Target, an archaeal proteasome subunit beta: MEDVKKGTTTVAIVCKDAVVLATDRRASMGYLVAHKNVKKVYQIDDYIGATVAGSVGDIQSLIGSLKAEVNLYKMKNGAKMSTRSLATLTSHILHGQRYYPLIAWLVVAGFDDKPVAYSIDPIGGVNEDKAISTGSGSLVAYGVLESMYKDDMGWEEGAFVAIKAIKAAIERDLATGNGITMAVIDKDGYRELSDDEIVGLMNQN

Starting binder, a nanobody (VHH): QLQLVESGGGLVQAGGSMRLSCAASRNIADFQVGWHRQAPGKQRELVAKILLKRLYYADSVKGRFTISRDNTKNTVYLQMNSLKVEDTAVYYCAALDPGEFRLYWGQGTQVTVSS

The two are predicted to dock like this:
């Protein structure tokens, strides 16, 4: 039996005054849907979230480590860690293992003085970008992002673009599915949207 | 299963140019691809990668190196211009299968830049 694959589509969109994070909810094992409601977007700090693609066990350990490091930084320095600093730390954690490399794709996104997003992938490096997708469905999602992303979108417009990107991946990637989870991070902090809010955004357009 | 084979390395004088090739055993059009290098006594470092259509370069090689790919030949290239002695390293091709979350490495090709 094949190992459980963590098929995923994640999207991050930097809008004028917020960053939007969106993911699907499916975990697959070969051609079998193993889980229908998998958590793939996480709040790391009051103004920082992350999306994760990769194996479930490695993901939870990594997220716990990131939260711990952010809290330690606050205690030691009396100030919150910036989103960029967390992205750099995440890259060091992911790429520092010699014998058992973590195969994970993360987006670290937040609102410092402005919304930002960073991609950290297994090839290496930390890449800032305005529209990011990760996971097995990312190529499909990128097709939508490249056609629809515009600078200075409002967060609702950005959320709609993210929904379209995930829905496109659900249609074409067997490992993507079972609905959409979405969070928005702005000057007021991290907020996960309800299913009703997501449906409302889809129906407005 | 994917095999990556680097070629094109060798000895070159400082200021010269060299093109590395990485041939894949099957179609990698949907893969993310990149080049790393490891100089003697140093840690392996990312040199360049292609993330879909976006290109990334380490600061030490910006403006001198160009990564590209030819999907009809399943080949990734690294064009290296204005070579410096500090570019001496073993260069490794990397490819990431986003569907399987699998990272593949080549065996490496030696580049030696002499003054």
């Amino acid at each position: 039996m094949e190992d459980v694959k963590k098929g995923t589509t994640t999207v991050a969109i930097v809008c004028k005054d917020a960053v939007v994070l969106a993911t699907d909810r499916r975990a697959s094992m070969g051609y079998l849907v193993a889980h229908k409601n998998v958590k793939k977007v996480y709040q790391i700090d009051d103004y920082i979230g992350a999306t994760v693609a990769g194996s479930v066990g490695d993901i939870q350990s990594l997220i716990g480590s990131l939260k711990a490091e952010v809290n330690l930084y606050k205690m030691k320095n009396g100030a919150k860690m910036s989103t960029r600093s967390l992205a750099t730390l995440t890259s060091h954690i992911l790429h520092g293992q010699r014998y058992y490399p973590l195969i994970a794709w993360l987006v670290v996104a937040g609102f410092d003085d402005k919304p930002v997003a960073y991609s950290i992938d297994p090839i290496g490096g930390v890449n800032e970008d305005k529209a990011i997708s990760t996971g097995s469905g990312s190529l499909v999602a990128y097709g939508v992002l490249e056609s629809m992303y515009k600078d200075d979108m409002g967060w609702e417009e950005g959320a709609f673009v993210a929904i379209k990107a995930i829905k496109a991946a659900i249609e074409r990637d067997l490992a993507t599915g079972n609905g959409i989870t979405m969070a928005v991070i702005d000057k007021d902090g991290y907020r996960e949207l309800s299913d009703d809010e997501i449906v409302g955004l889809m129906n407005q357009n | 299963q994917l095999q990556l084979v680097e070629s094109g390395g060798g000895l070159v004088q400082a200021g010269g140019s060299m093109r590395l090739s990485c041939a894949a055993s099957r179609n990698i059009a949907d893969f993310q691809v990149g080049w790393h290098r490891q100089a003697p006594g140093k840690q392996r470092e990312l040199v360049a990668k292609i993330l879909l259509k976006r290109l990334y370069y380490a600061d030490s090689v910006k403006g001198r190196f160009t990564i590209s790919r030819d999907n009809t030949k399943n080949t990734v290239y690294l064009q290296m211009n204005s070579l410096k002695v500090e570019d001496t390293a073993v260069y490794y091709c990397a490819a990431l299968d986003p569907g399987e979350f699998r990272l593949y490495w080549g065996q490496g090709t030696q580049v030696t830049v002499s003054s």

Residues were numbered sequentially along each chain, without an antibody numbering scheme. The site centred on the target loop containing Asp121, Pro122, Ile123 and Gly124, and extended to Trp105 on a strand and to Leu139 and Tyr142 on a helix. In the starting complex, binder His36, Leu46, Lys49, Leu96 and Leu103 surrounded the loop, Gln32 lay against target Trp105, and binder Asp30 and Leu52 met the helix. All structures and binding effects were computed rather than measured. Each design carried one mutation and was compared with the parent, the best design up to that point.

K49E, in CDR2, lowered predicted affinity. Binder Lys49 had formed a salt bridge with target Asp121, packed against Ile123 and hydrogen-bonded to the Gly124 backbone. The mutant could not be placed reliably, but glutamate would be expected to lose both polar interactions and to repel the aspartate.

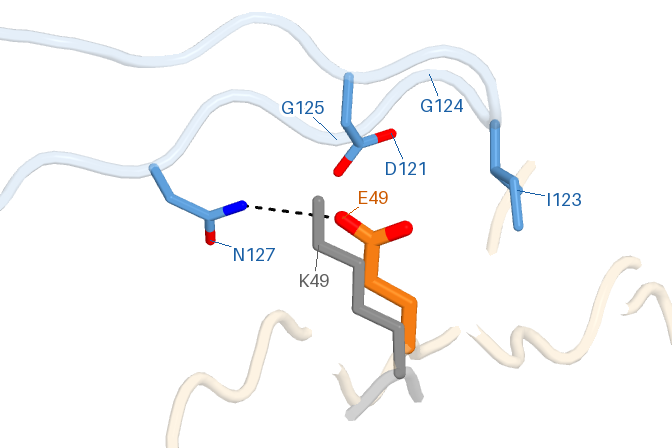
K49E with target Asp121, Ile123, Gly124, Gly125 and Asn127, showing the old side chain in gray, the new one in orange and target residues in blue. Each close-up shows one of several predicted models, with close polar atoms joined by dashes; a bond that most other predictions lack is treated as absent in the text.

A94W, at the base of CDR3, was predicted to impair binding. Binder Ala94 had only grazed target Ile123, and with tryptophan there the complex was poorly defined. The light contact probably did not signal enough free space for an indole ring.

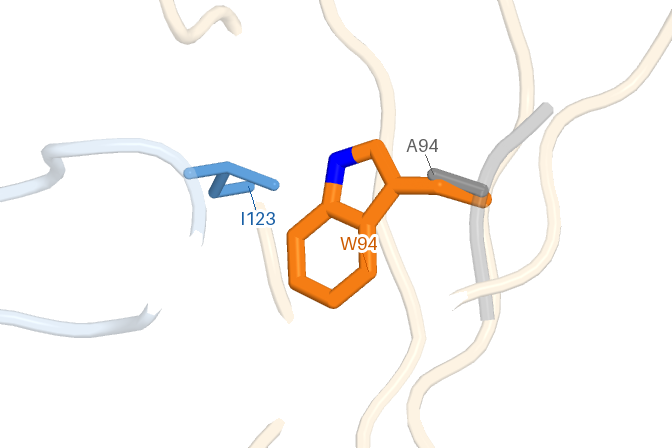
A94W with target Ile123.

With L55I, in CDR2, predicted affinity was essentially unchanged. Neither leucine nor isoleucine made a persistent contact with the target, consistent with a conservative exchange outside the interface. The mutation was not retained.

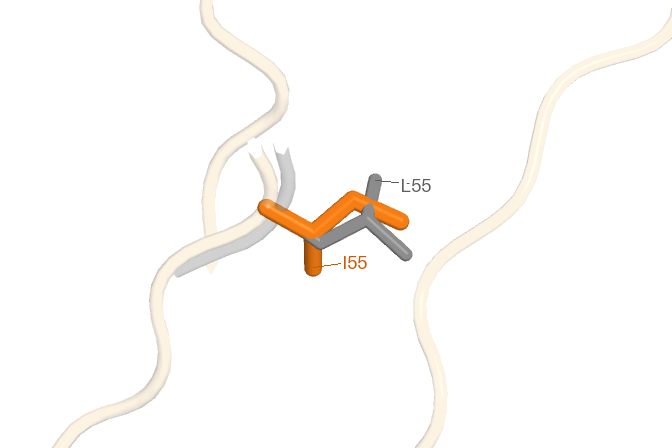
L55I, with no target residue near enough to be drawn.

The CDR1 mutation G34R reduced predicted affinity. Binder Gly34 had been just within reach of target Ile123, and the arginine design had no dependable binding geometry. A long, charged side chain where there had been none may have crowded this nonpolar target residue.

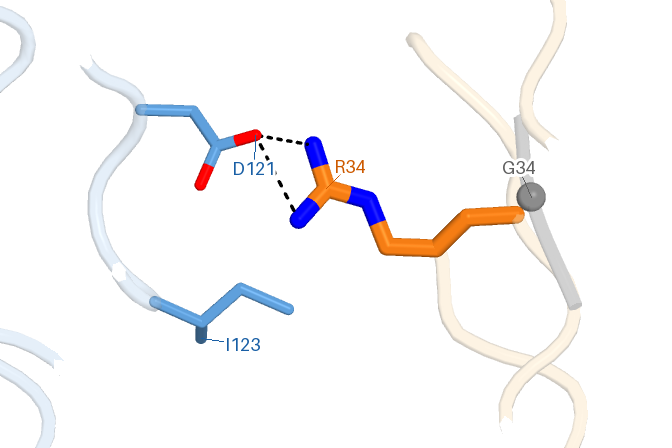
G34R with target Asp121 and Ile123.

F101D, in CDR3, left predicted affinity about the same. Binder Phe101 had rested against target Lys6, Ala53, Gly54 and Gly135, whereas aspartate only brushed Gly54, Ser55, Ile103 and Trp105. Elsewhere, packing against target Tyr142 passed from binder Leu52 to Arg54. The ring apparently contributed less than its contacts suggested, or the rearrangement offset its loss. The parent was kept.

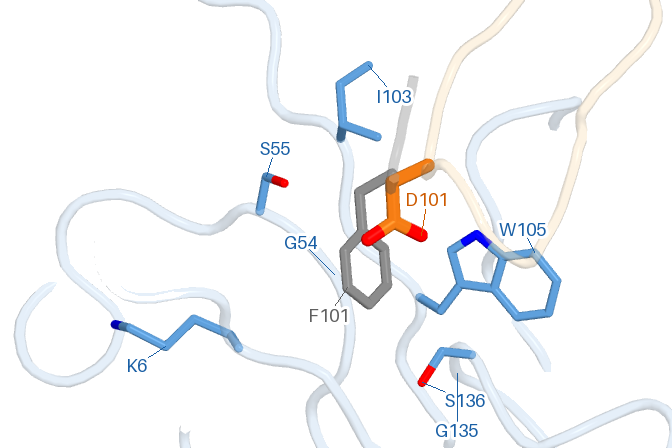
F101D with target Lys6, Gly54, Ser55, Ile103, Trp105, Gly135 and Ser136.

At the next CDR3 position, R102K had no appreciable effect on predicted binding. Binder Arg102 had made a glancing contact with target Ile103, and lysine made no lasting one. The exchange preserved the charge and presumably cost little at so peripheral a position; it was not carried forward.

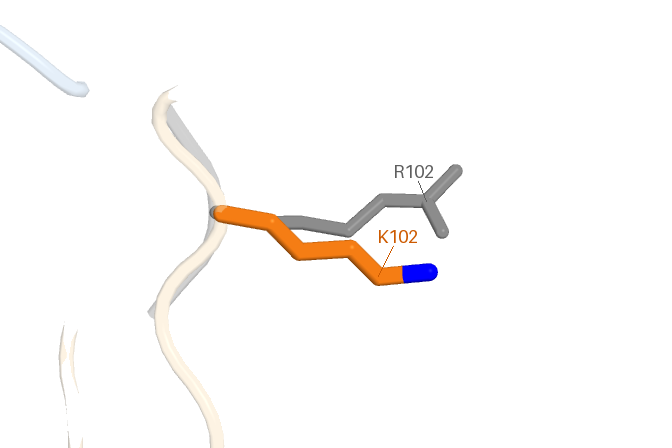
R102K, with no target residue near enough to be drawn.

When L96K was introduced into CDR3, predicted affinity fell. Binder Leu96 had occupied a hydrophobic patch formed by target Trp105, Pro122 and Ile123. No reliable complex was obtained with lysine, whose charge would probably be costly to bury among these side chains.

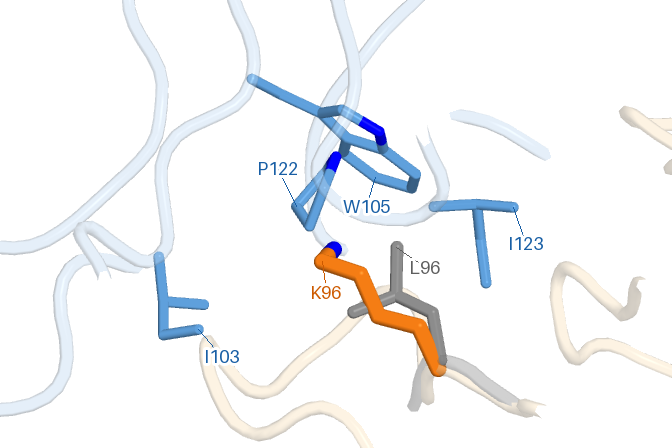
L96K laid onto the parent's pose, with target Ile103, Trp105, Pro122 and Ile123.

A94Y weakened predicted binding. The slight contact between binder Ala94 and target Ile123 gave way to an uncertain arrangement of the two chains. As with tryptophan, excess bulk beside the target loop was the likely cause.

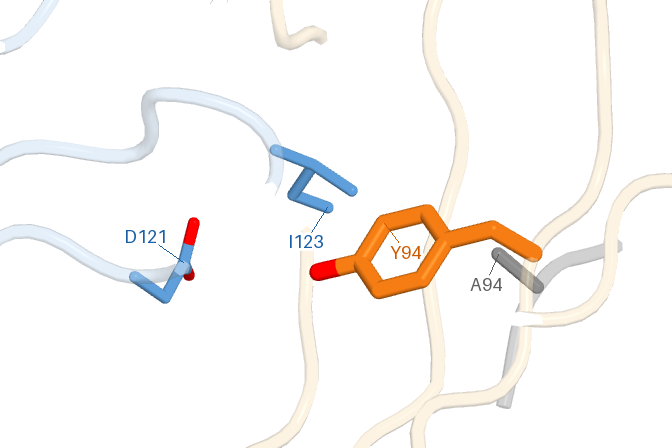
A94Y with target Asp121 and Ile123.

R54F, in CDR2, was predicted to impair binding. Binder Arg54 had packed against target Asp129, formed a salt bridge with it and hydrogen-bonded to the Ala131 backbone. The mutant's placement was unresolved, but phenylalanine offers neither a charge nor a side-chain hydrogen-bond donor, which suggested that this edge of the site favored a polar partner.

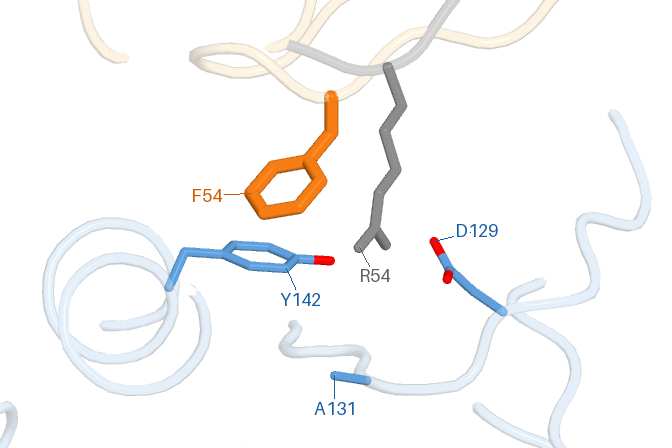
R54F with target Asp129, Ala131 and Tyr142.

L51F, also in CDR2, raised predicted affinity. Binder Leu51 had made no stable target contact, whereas phenylalanine reached target Trp105, Leu139 and Tyr142. Binder Gln32 also gained packing against target Asp121, as did binder Arg54 against Tyr142. The larger ring probably filled a hydrophobic gap between the target strand and helix that leucine could not span. This design became the parent.

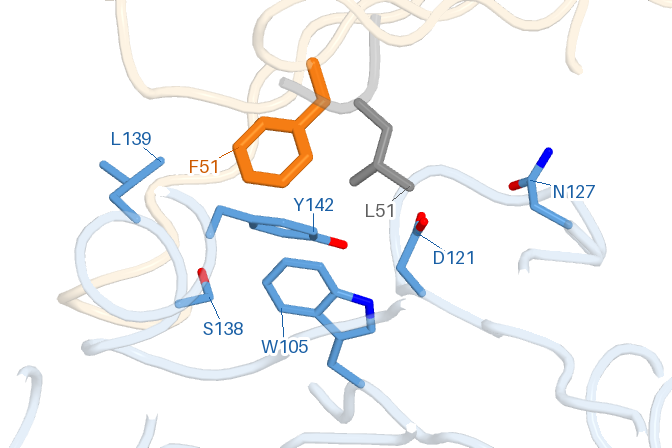
L51F with target Trp105, Asp121, Asn127, Ser138, Leu139 and Tyr142.

With L103D, in CDR3, predicted affinity fell sharply. In the parent, binder Leu103 had only lightly touched target Ile103, Pro122 and Ile123, yet the aspartate design could not be positioned with confidence. A carboxylate beside three nonpolar residues would probably shed water without finding a partner, so even a light contact could be sensitive to charge.

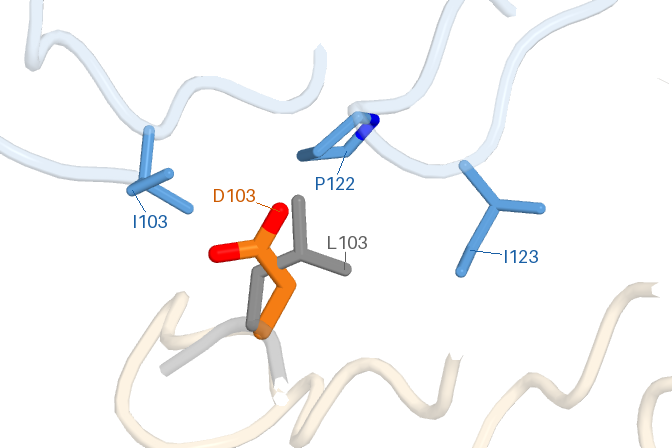
L103D laid onto the parent's pose, with target Ile103, Pro122 and Ile123.

A94F was predicted to impair binding severely. Binder Ala94 had still only skimmed target Ile123, and phenylalanine yielded no well-defined complex. Because this ring has no polar group, size was the simplest explanation common to all three aromatic replacements.

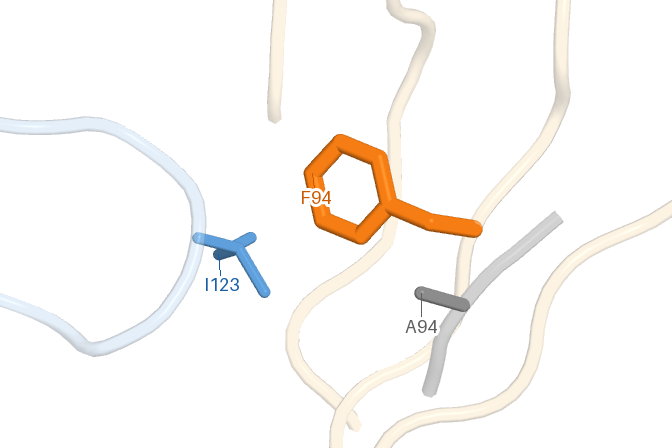
A94F with target Ile123.

E100R, in CDR3, was predicted to improve binding. Binder Glu100 had made a backbone hydrogen bond with target Lys5, whereas arginine placed a like charge near that lysine, so the local contacts did not explain the gain. Elsewhere, binder Gln32 and Ala94 gained packing against target Ile123, and binder Pro98 against target Trp105. In exchange, binder Arg54 lost a salt bridge to target Glu146, and binder Leu96 lost its packing against Ile123. The binder may have settled more favorably overall. The mutation was carried forward with L51F.

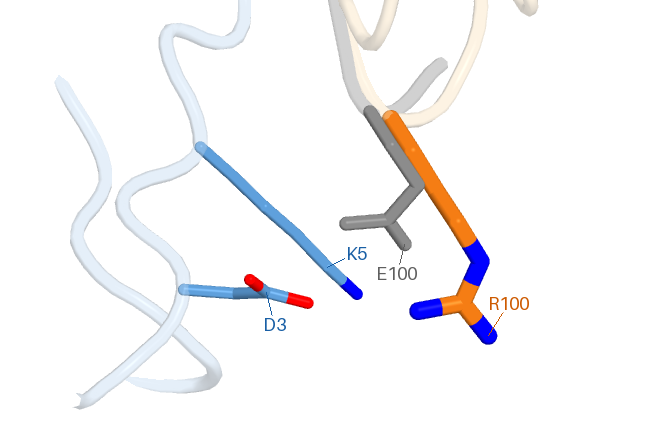
E100R with target Asp3 and Lys5.

With L96F, predicted affinity rose. In the parent, binder Leu96 had packed only against target Pro122; phenylalanine kept that contact and added Ile103 and Trp105, although binder Tyr56 lost its packing against target Gly125. Together with L96K, this suggested that the patch favored a broad, uncharged surface. The design became the new parent.

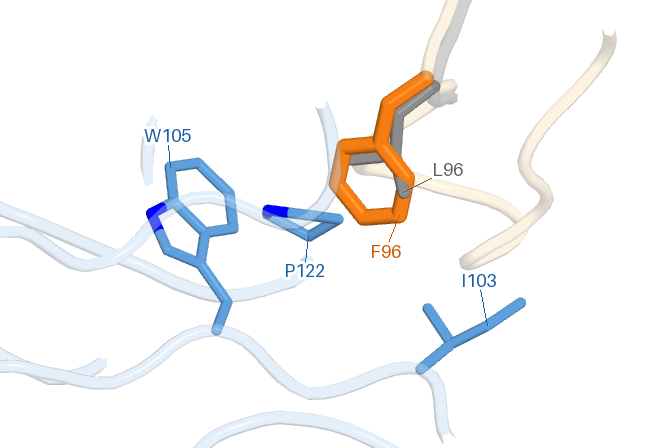
L96F with target Ile103, Trp105 and Pro122.

Q32I, in CDR1, increased predicted affinity. Binder Gln32 had lain against target Asp121 and Ile123, and isoleucine retained both contacts while also reaching Trp105. Further packing appeared between binder Lys49 and target Asp121, binder Tyr56 and target Gly125, and binder Leu103 and target Ile103. A branched hydrocarbon probably suited the space between the target tryptophan and isoleucine better than an amide did. The mutation was retained.

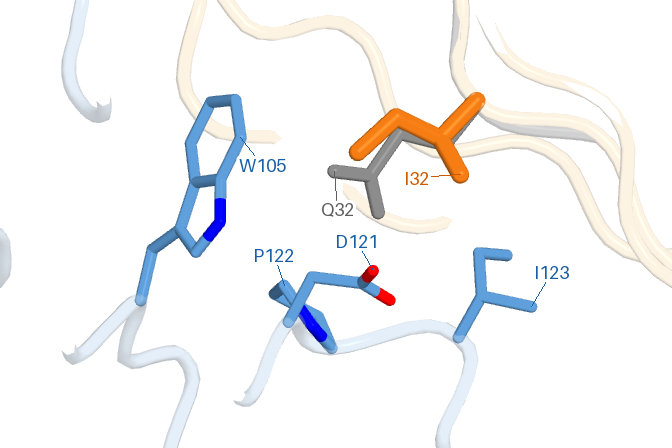
Q32I with target Trp105, Asp121, Pro122 and Ile123.

The best design overall combined Q32I, L51F, L96F and E100R. Its predicted binding was far better than that of the starting nanobody, and its interface was modelled with confidence.

Final sequence: QLQLVESGGGLVQAGGSMRLSCAASRNIADFIVGWHRQAPGKQRELVAKIFLKRLYYADSVKGRFTISRDNTKNTVYLQMNSLKVEDTAVYYCAAFDPGRFRLYWGQGTQVTVSS

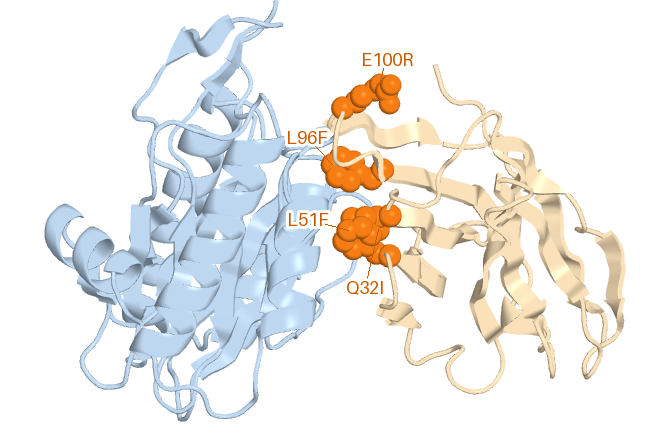
The whole final complex, with the target in pale blue, the binder in pale orange and the side chains that differ from the start as orange spheres.

Taken together, the predictions favored a binder that covered target Trp105 and its nonpolar neighbours with hydrophobic side chains. These were isoleucine at binder position 32, reaching target Ile123; phenylalanine at 51, bridging to target Leu139 and Tyr142; and phenylalanine at 96, over target Ile103 and Pro122. Around this core they favored two basic binder residues: Lys49, paired with target Asp121, and Arg54, paired in the final complex with target Asp129 and Glu146. Binder His36 and Leu46 contacted the central loop in both the starting and final complexes but were not varied. Arginine was preferred to glutamate at binder position 100 for reasons that remained unclear, while the exchanges tried at 55, 101 and 102 made little difference.

The predictions disfavored bulk at binder Gly34 and Ala94, where small residues lay next to target Ile123. They also argued against an acid at position 49, a nonpolar ring at 54, and charges facing the hydrophobic patch, as with lysine at 96 or aspartate at 103.